# Designing a minibinder against a DUF4248 domain-containing protein

The target is a DUF4248 domain-containing protein from Bacteroidota.

Target sequence: MMPIIFDDEQLPKVKAYYKYELAEMYCVCTKTFSAWIHMYFEELQQFGYTKHTKLLRPEIVKFLFERLGEP

Starting binder sequence: SLANLSPEDRRIARDYARRFERAADADDPSAISAGFRDLKRDMGASDRNIEALRRDLVRNGLGSLDAMAAFIESVRNQ

In silico complex, binder last:
């Protein structure tokens, strides 16, 4: 049996992040990052996101990694 | 490319590029989302067309006229 090899070391963990933290991980300013994710605003609202949201819950973070690619 | 569009389609491309740029500058999430909804409706675009545009706008900026022109070309050629 060959061992299962996880190659997770290069991938950020799915956890809660502040919006400014994700922006830093994507190497853009928070305004630019906000504009990117607001292309999906209708979907984000289903996760409870509003224009005042600063802390992004893990389910939102997972969604964004799937759409934008990992940082 | 913008050069391949009719004059009317060039106008549409410029109007929507300006609209997205303004919505991003205003930090108005509803305006950005509404822009994609209206564009999809107005052009009869597929979800695939819209997804490709979103990717191009991330790479080139929400006000990219070149990205908008490529989107309109793709819709017209399907």
């Amino acid at each position: 049996m060959m061992p299962i090899i996880f190659d997770d070391e290069q991938l950020p963990k799915v956890k809660a992040y502040y919006k400014y933290e994700l922006a830093e991980m994507y190497c853009v300013c928070t305004k630019t990052f906000s504009a990117w994710i607001h292309m999906y605003f209708e979907e984000l609202q289903q996760f409870g996101y509003t224009k005042h949201t600063k802390l992004l819950r893990p389910e939102i973070v997972k969604f964004l990694f799937e759409r934008l690619g990992e940082p | 490319s913008l050069a391949n569009l009719s004059p009317e389609d060039r106008r549409i491309a410029r109007d929507y590029a300006r609209r997205f740029e303004r919505a991003a500058d205003a930090d108005d999430p509803s305006a950005i989302s509404a822009g994609f909804r209206d564009l999809k409706r107005d052009m009869g675009a597929s979800d695939r067309n819209i997804e490709a545009l979103r990717r191009d706008l991330v790479r080139n900026g929400l006000g990219s006229l070149d990205a908008m022109a490529a989107f309109i070309e793709s819709v017209r050629n399907q």

Every structure and every effect on binding described here is computed, and none is measured.

## The second helix and the loop before it

What happens with S33K, which replaces a small serine in the binder's second helix with a long, positively charged lysine?

Result: Predicted affinity falls relative to the parent, meaning the best design so far, here the starting sequence. Binder Ser33 only grazes target His38, Phe41 and Glu42. A lysine might seem a natural partner for that glutamate, but this design cannot be placed reliably on the target, so there is no evidence of such a pairing. Ser33 stays.

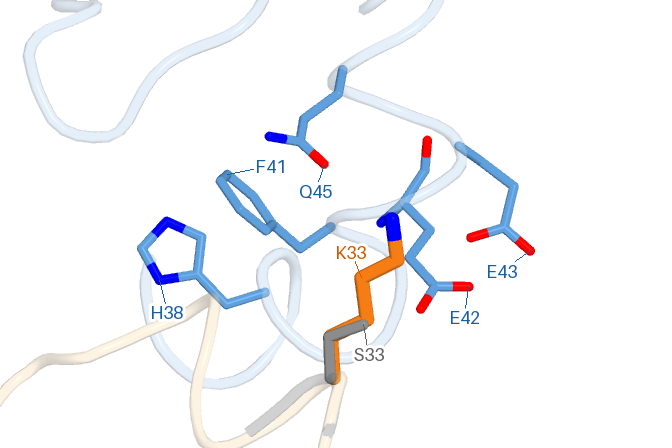
S33K laid onto the parent's pose near target His38, Phe41 and Glu42, with the old side chain gray, the new one orange and target residues blue. Throughout, dashed lines are the polar contacts of just the one model drawn; the discussion ignores those that don't recur across predictions.

How does the binder respond to D27L, which puts a hydrophobic residue in the loop between its first two helices?

Result: The modelled interaction gets weaker. Binder Asp27 lies at the fringe of the interface, in faint contact with target Ser34 and His38, and with leucine no dependable binding arrangement emerges. Aspartate often helps organize a turn by hydrogen bonding to nearby backbone, so the cost may arise within the binder itself.

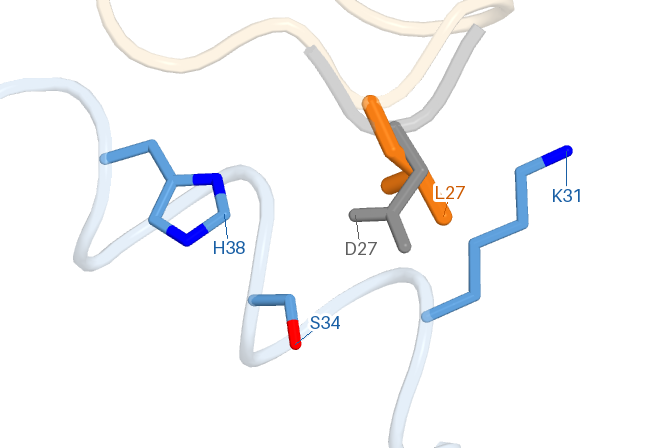
D27L beside target Lys31, Ser34 and His38.

What does P29I do near the start of the binder's second helix?

Result: Predicted affinity falls sharply. The compact ring of binder Pro29 rests against target His38, Phe41 and Lys51, whereas the isoleucine design has no well-defined position on the target. A plausible reading is that a bulkier, branched side chain fits this patch poorly. The parent keeps its proline.

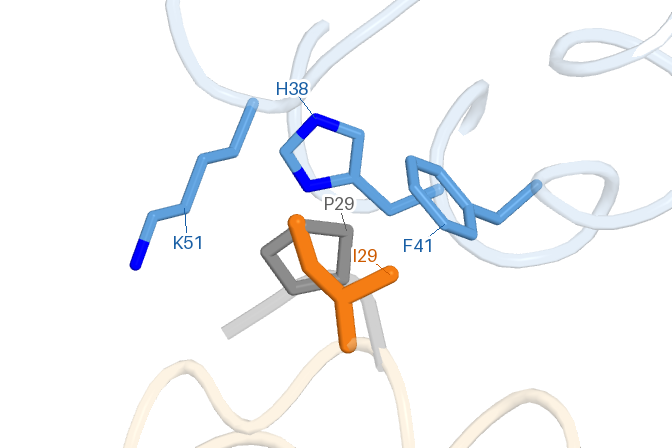
P29I with target His38, Phe41 and Lys51.

## The third helix and the end of the first

Leucine is one carbon larger than valine. What follows from V58L in the binder's third helix?

Result: The modelled interaction gets much weaker. Binder Val58 sits against target Trp36, and with leucine in its place the docking becomes uncertain. Both side chains are hydrophobic, which suggests that shape is the difficulty: valine branches right beside the backbone, while leucine branches one carbon farther out. The substitution is dropped.

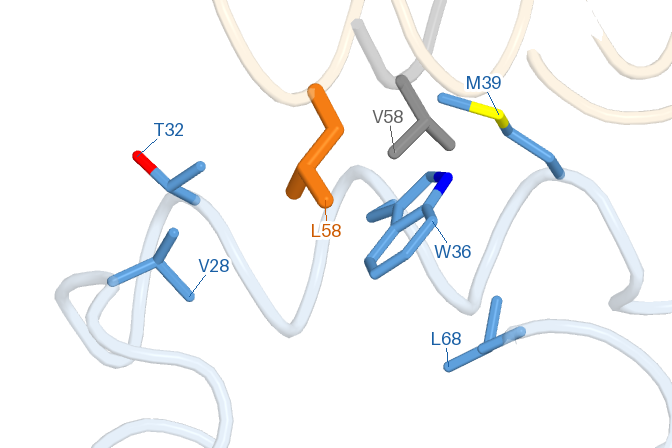
V58L among target Val28, Thr32, Trp36, Met39 and Leu68.

What is the effect of D25S, which removes a negative charge at the end of the binder's first helix?

Result: Predicted affinity falls. In the parent, binder Asp25 makes a backbone hydrogen bond to target Lys31; the serine design yields no trustworthy complex. Serine could in principle keep a backbone bond, so the aspartate side chain may contribute something more, perhaps attraction to the lysine's positive charge. Asp25 remains.

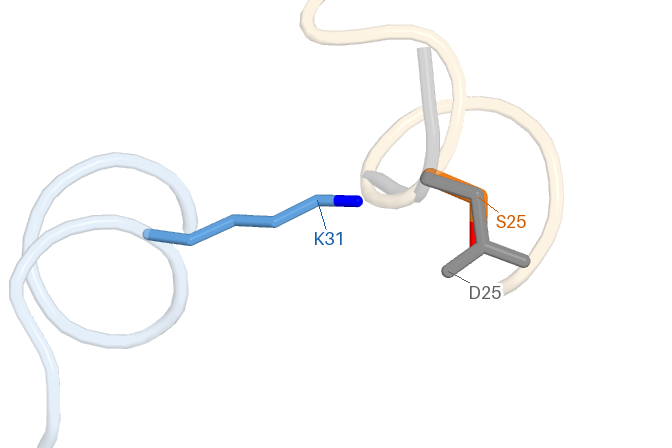
D25S next to target Lys31.

How does a small, polar residue fare in the binder's loop, in the design D27T?

Result: There is a large fall in predicted affinity. The light contacts of binder Asp27 with target Ser34 and His38 give way to an uncertain placement of the whole binder. Since neither leucine nor threonine can stand in, the loop may depend on aspartate's charge or its turn geometry. The starting sequence is still the parent.

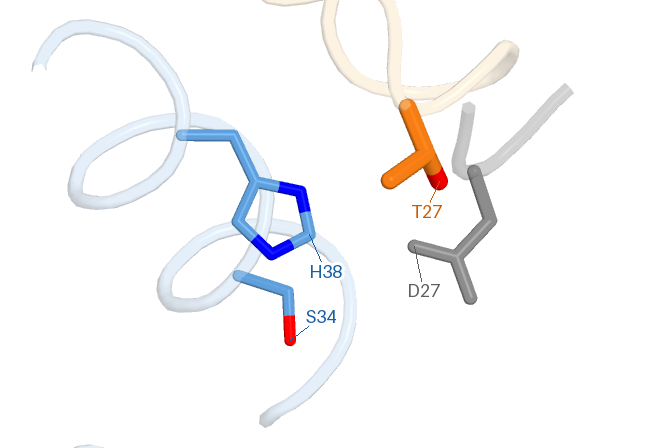
D27T near target Ser34 and His38.

What about V58I, which puts leucine's isomer in the binder's third helix?

Result: Predicted affinity rises greatly, and this design becomes the parent. Binder Ile58 keeps valine's contact with target Trp36 and also reaches target Met39. Binder Leu57 now meets Met39 too, while binder Ile32 loses contact with target Ala35.

Isoleucine retains valine's branch beside the backbone and lengthens one arm, which probably preserves the original fit while extending it. Leucine adds the same carbon with the opposite outcome, so where the extra volume sits appears decisive.

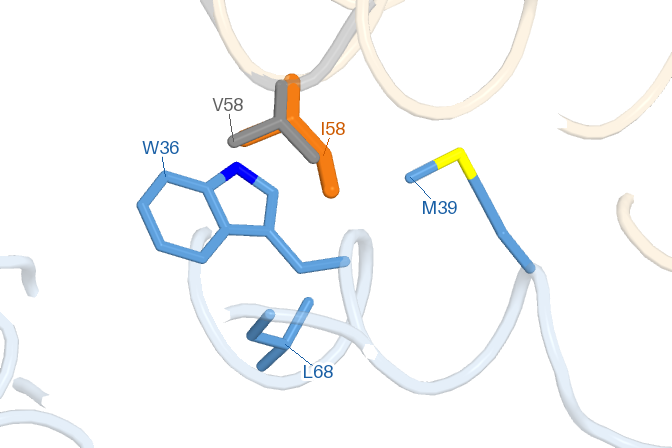
V58I with target Trp36, Met39 and Leu68.

With Ile58 in place, what comes of A24V, which enlarges a side chain in the binder's first helix?

Result: The modelled interaction gets weaker. Binder Ala24 only brushes target Lys31 and Ala35, whereas valine settles against Ala35. Binder Asp27 also gains a salt bridge to target Lys51, but binder Leu57 comes away from target Met39. The new contacts may be worth less than the lost packing around the methionine, and Ala24 is retained.

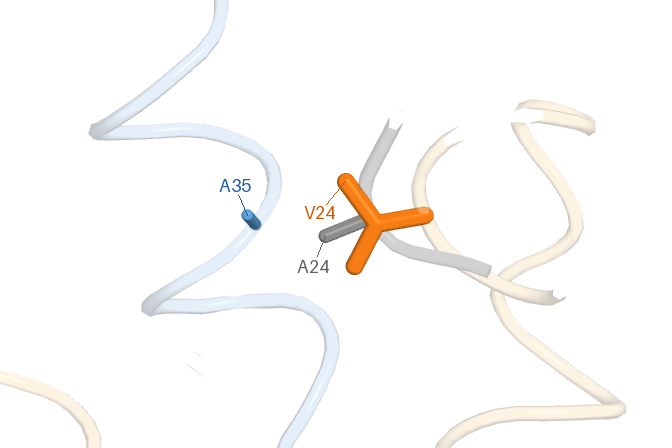
A24V facing target Ala35.

## The third helix and the loop after it

What does moving a side-chain branch do in L62I, in the loop following the binder's third helix?

Result: Predicted affinity rises. Binder Leu62 lies against target Ala35, while Ile62 lies against target Met39 instead. Methionine's long, flexible, nonpolar side chain adapts well to aliphatic neighbors, and enclosing it may bury more hydrophobic surface than covering an alanine. L62I joins V58I in the parent.

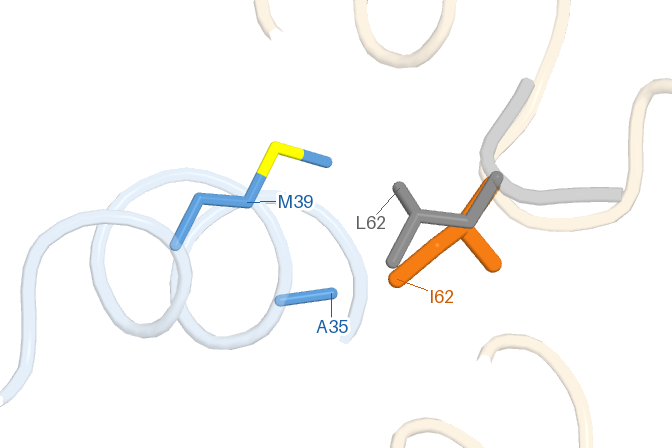
L62I with target Ala35 and Met39.

Does it matter which positively charged residue the binder's third helix carries, as in R54K?

Result: The modelled interaction gets stronger, and R54K is carried forward. Binder Arg54 and Lys54 both donate a hydrogen bond to the backbone of target Met39, and both lie along target Met39 and Tyr40. The contacts therefore do not explain the gain. Lysine's smaller tip may simply fit more comfortably than arginine's broad, flat one.

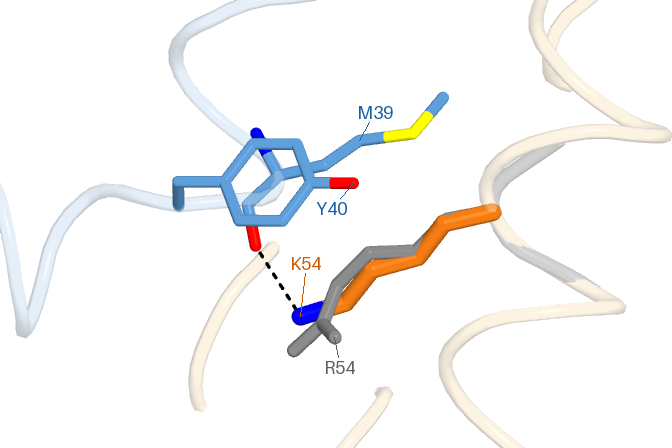
R54K alongside target Met39 and Tyr40.

## The face of the second helix

What happens when F36L exchanges an aromatic ring in the binder's second helix for an aliphatic side chain?

Result: Predicted affinity is essentially unchanged, and the parent keeps Phe36. Binder Leu36 contacts target Met39, as phenylalanine does. Elsewhere, binder Ser30 gains contact with target Phe41, and binder Ile32 with target Ala35. In exchange, binder Glu51 stops resting on target Tyr40, and target Met39 loses both its hydrogen bond from binder Lys54 and its contact with binder Ile62. These changes may roughly cancel.

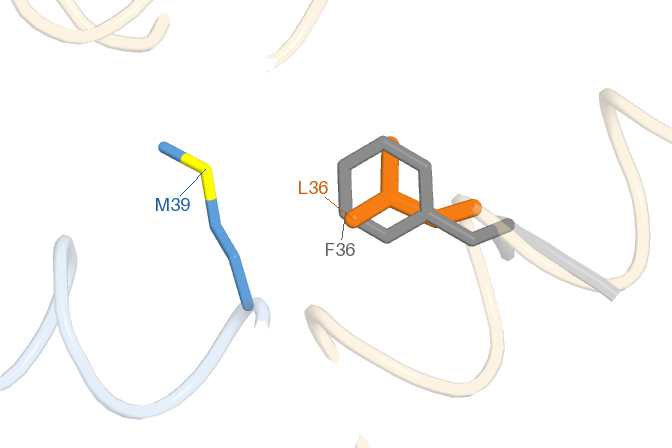
F36L beside target Met39.

What does a longer polar side chain do early in the same binder helix, in S30Q?

Result: The modelled interaction holds about steady. Binder Ser30 scarcely reaches target Phe41, while glutamine is long enough to lie against it. Contact between a flexible polar side chain and an aromatic ring may offer too little to offset the loss of freedom and hydration. Ser30 stays.

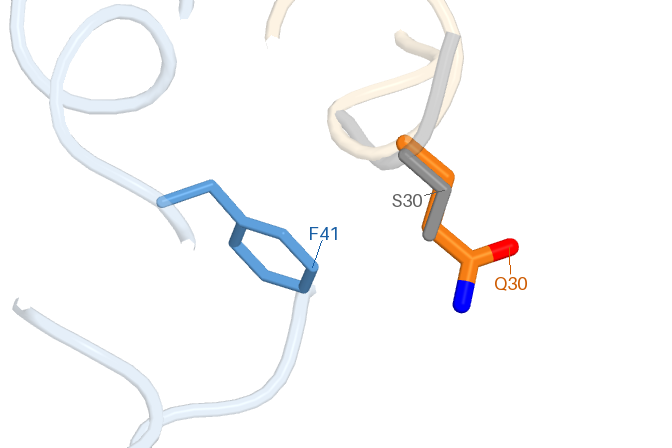
S30Q near target Phe41.

How does P29A fare, with a methyl group in place of the binder's proline ring?

Result: Predicted affinity stays about level, so the parent is retained. Binder Ala29 preserves proline's contacts with target His38 and Phe41 but not with Lys51, and binder Ile32 regains target Ala35. The ring itself seems dispensable. Together with P29I, although that was made in an earlier parent, this suggests that compactness is what the position needs.

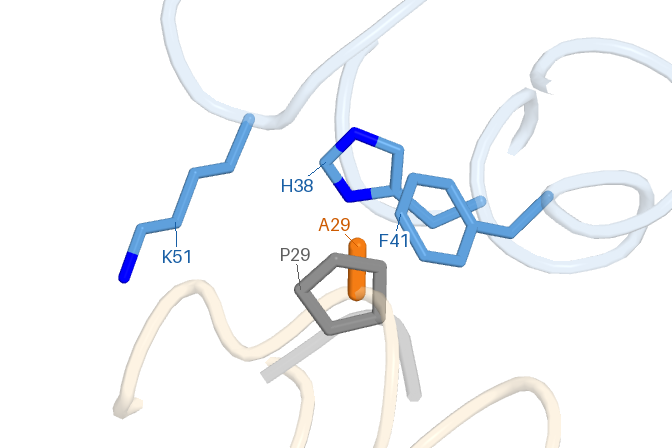
P29A with target His38, Phe41 and Lys51.

What follows from F36Y, which adds a hydroxyl group to the ring of binder Phe36?

Result: Predicted affinity falls steeply. Tyrosine still contacts target Met39, and binder Lys54 even gains a salt bridge to target Glu43, so the contacts alone do not account for the loss. One possibility is that the hydroxyl ends up in nonpolar surroundings, where it is crowded or lacks a hydrogen-bonding partner. The design is set aside.

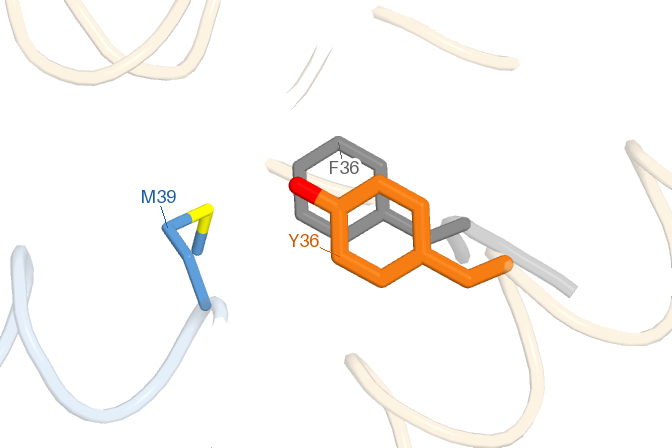
F36Y next to target Met39.

And what does isoleucine do at that binder position, in F36I?

Result: The modelled interaction gets weaker. Unlike Phe36, binder Ile36 holds no consistent contact with target Met39 or any other target residue. Binder Ile32 picks up target Ala35, while binder Glu51 loses its packing against target Tyr40. Since leucine is tolerated, this position probably needs nonpolar bulk farther from the backbone than isoleucine supplies. Phe36 remains.

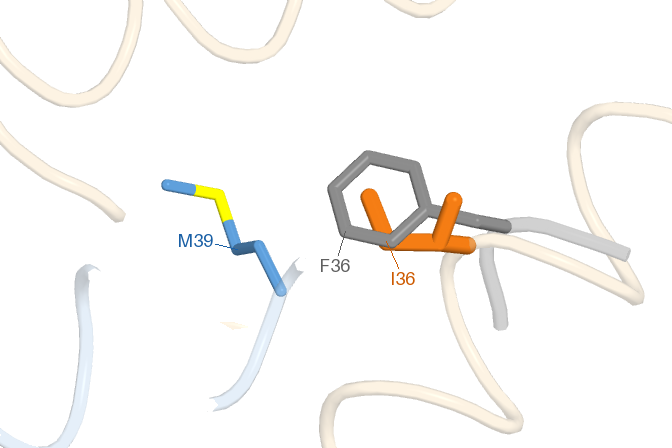
F36I with target Met39.

## Around target Met39

What is the effect of K54L, which makes a charged position in the binder's third helix purely hydrophobic?

Result: The modelled interaction gets far weaker. Binder Leu54 still touches target Met39 but lacks lysine's hydrogen bond to its backbone and the contact with target Tyr40. The binder shifts, bringing its Asp27 into a salt bridge with target Lys51, its Ser30 against target Phe41 and its Arg55 against target Trp36. Lysine and arginine both offer a long stem with a hydrogen-bond donor at the tip, a combination that likely helps hold the binder in place. Lys54 is kept.

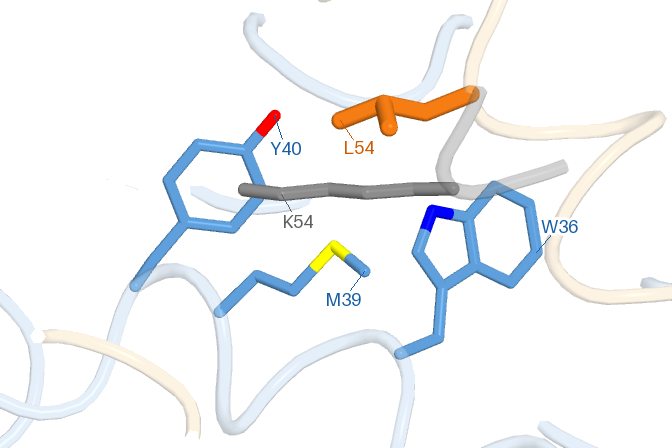
K54L near target Trp36, Met39 and Tyr40, with the parent laid onto the new pose.

What about the reverse kind of substitution, I32K, which gives a hydrophobic position in the binder's second helix a charge?

Result: Predicted affinity falls a long way. Binder Ile32 nestles against target His38 and Met39, and the lysine design finds no reliable seat on the target. Burying a charge beside the methionine is probably costly, and lysine also lacks isoleucine's branched shape. The parent stands.

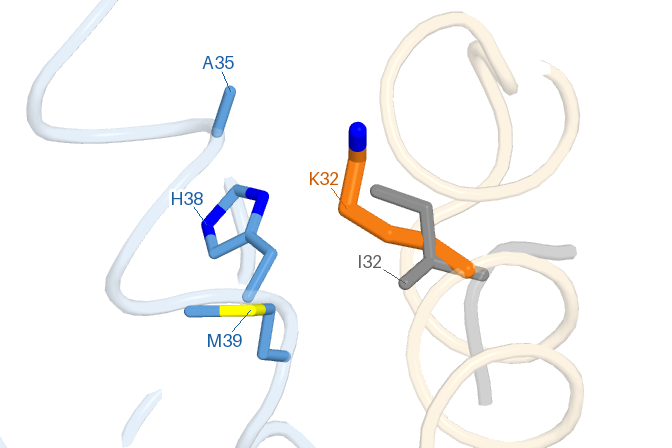
I32K among target Ala35, His38 and Met39.

## What this target wants from a binder

The best design overall is V58I+L62I+R54K, with a confidently modelled interface and a predicted affinity far above that of the starting binder.

Final sequence: SLANLSPEDRRIARDYARRFERAADADDPSAISAGFRDLKRDMGASDRNIEALKRDLIRNGIGSLDAMAAFIESVRNQ

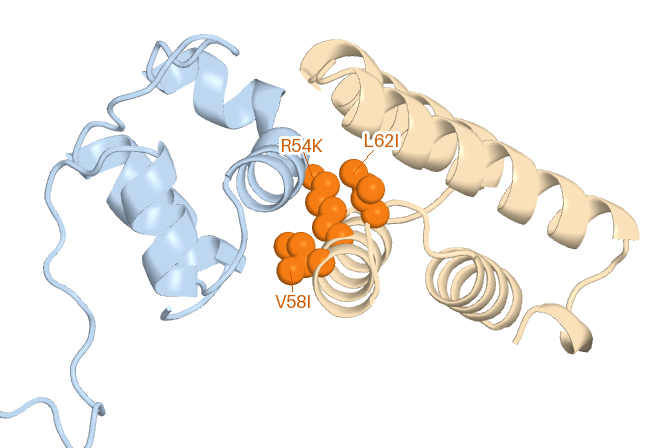
The whole final complex, with the target pale blue, the binder pale orange and the side chains that differ from the start shown as orange spheres.

The predictions favor a closely fitted nonpolar surface around target Met39, supplied by binder Ile32, Phe36, Leu57, Ile58 and Ile62. Shape matters at least as much as hydrophobicity. Isoleucine is preferred to leucine at binder position 62 and at position 58, where it also covers target Trp36. At binder position 36 the preference reverses, with phenylalanine or leucine ahead of isoleucine.

Around this core, the predictions favor a long hydrogen-bond donor at binder position 54, lysine more than arginine, to reach the backbone of target Met39 and lie along Tyr40. Binder position 29 suits a compact residue, proline or alanine, against target His38 and Phe41. Aspartate is the best of the residues tried at binder positions 25 and 27, and in the final model Asp27 makes a backbone hydrogen bond to target Lys51. Binder Glu51 hydrogen bonds to target Tyr40, though no substitution tests its contribution.

The predictions disfavor lysine at binder positions 32 and 33, tyrosine at 36, leucine at 54 and 58, and added branched bulk at 24 and 29. New contacts at the rim, even salt bridges, are no assurance of higher predicted affinity, and every substitution that raises it places its side chain against target Met39.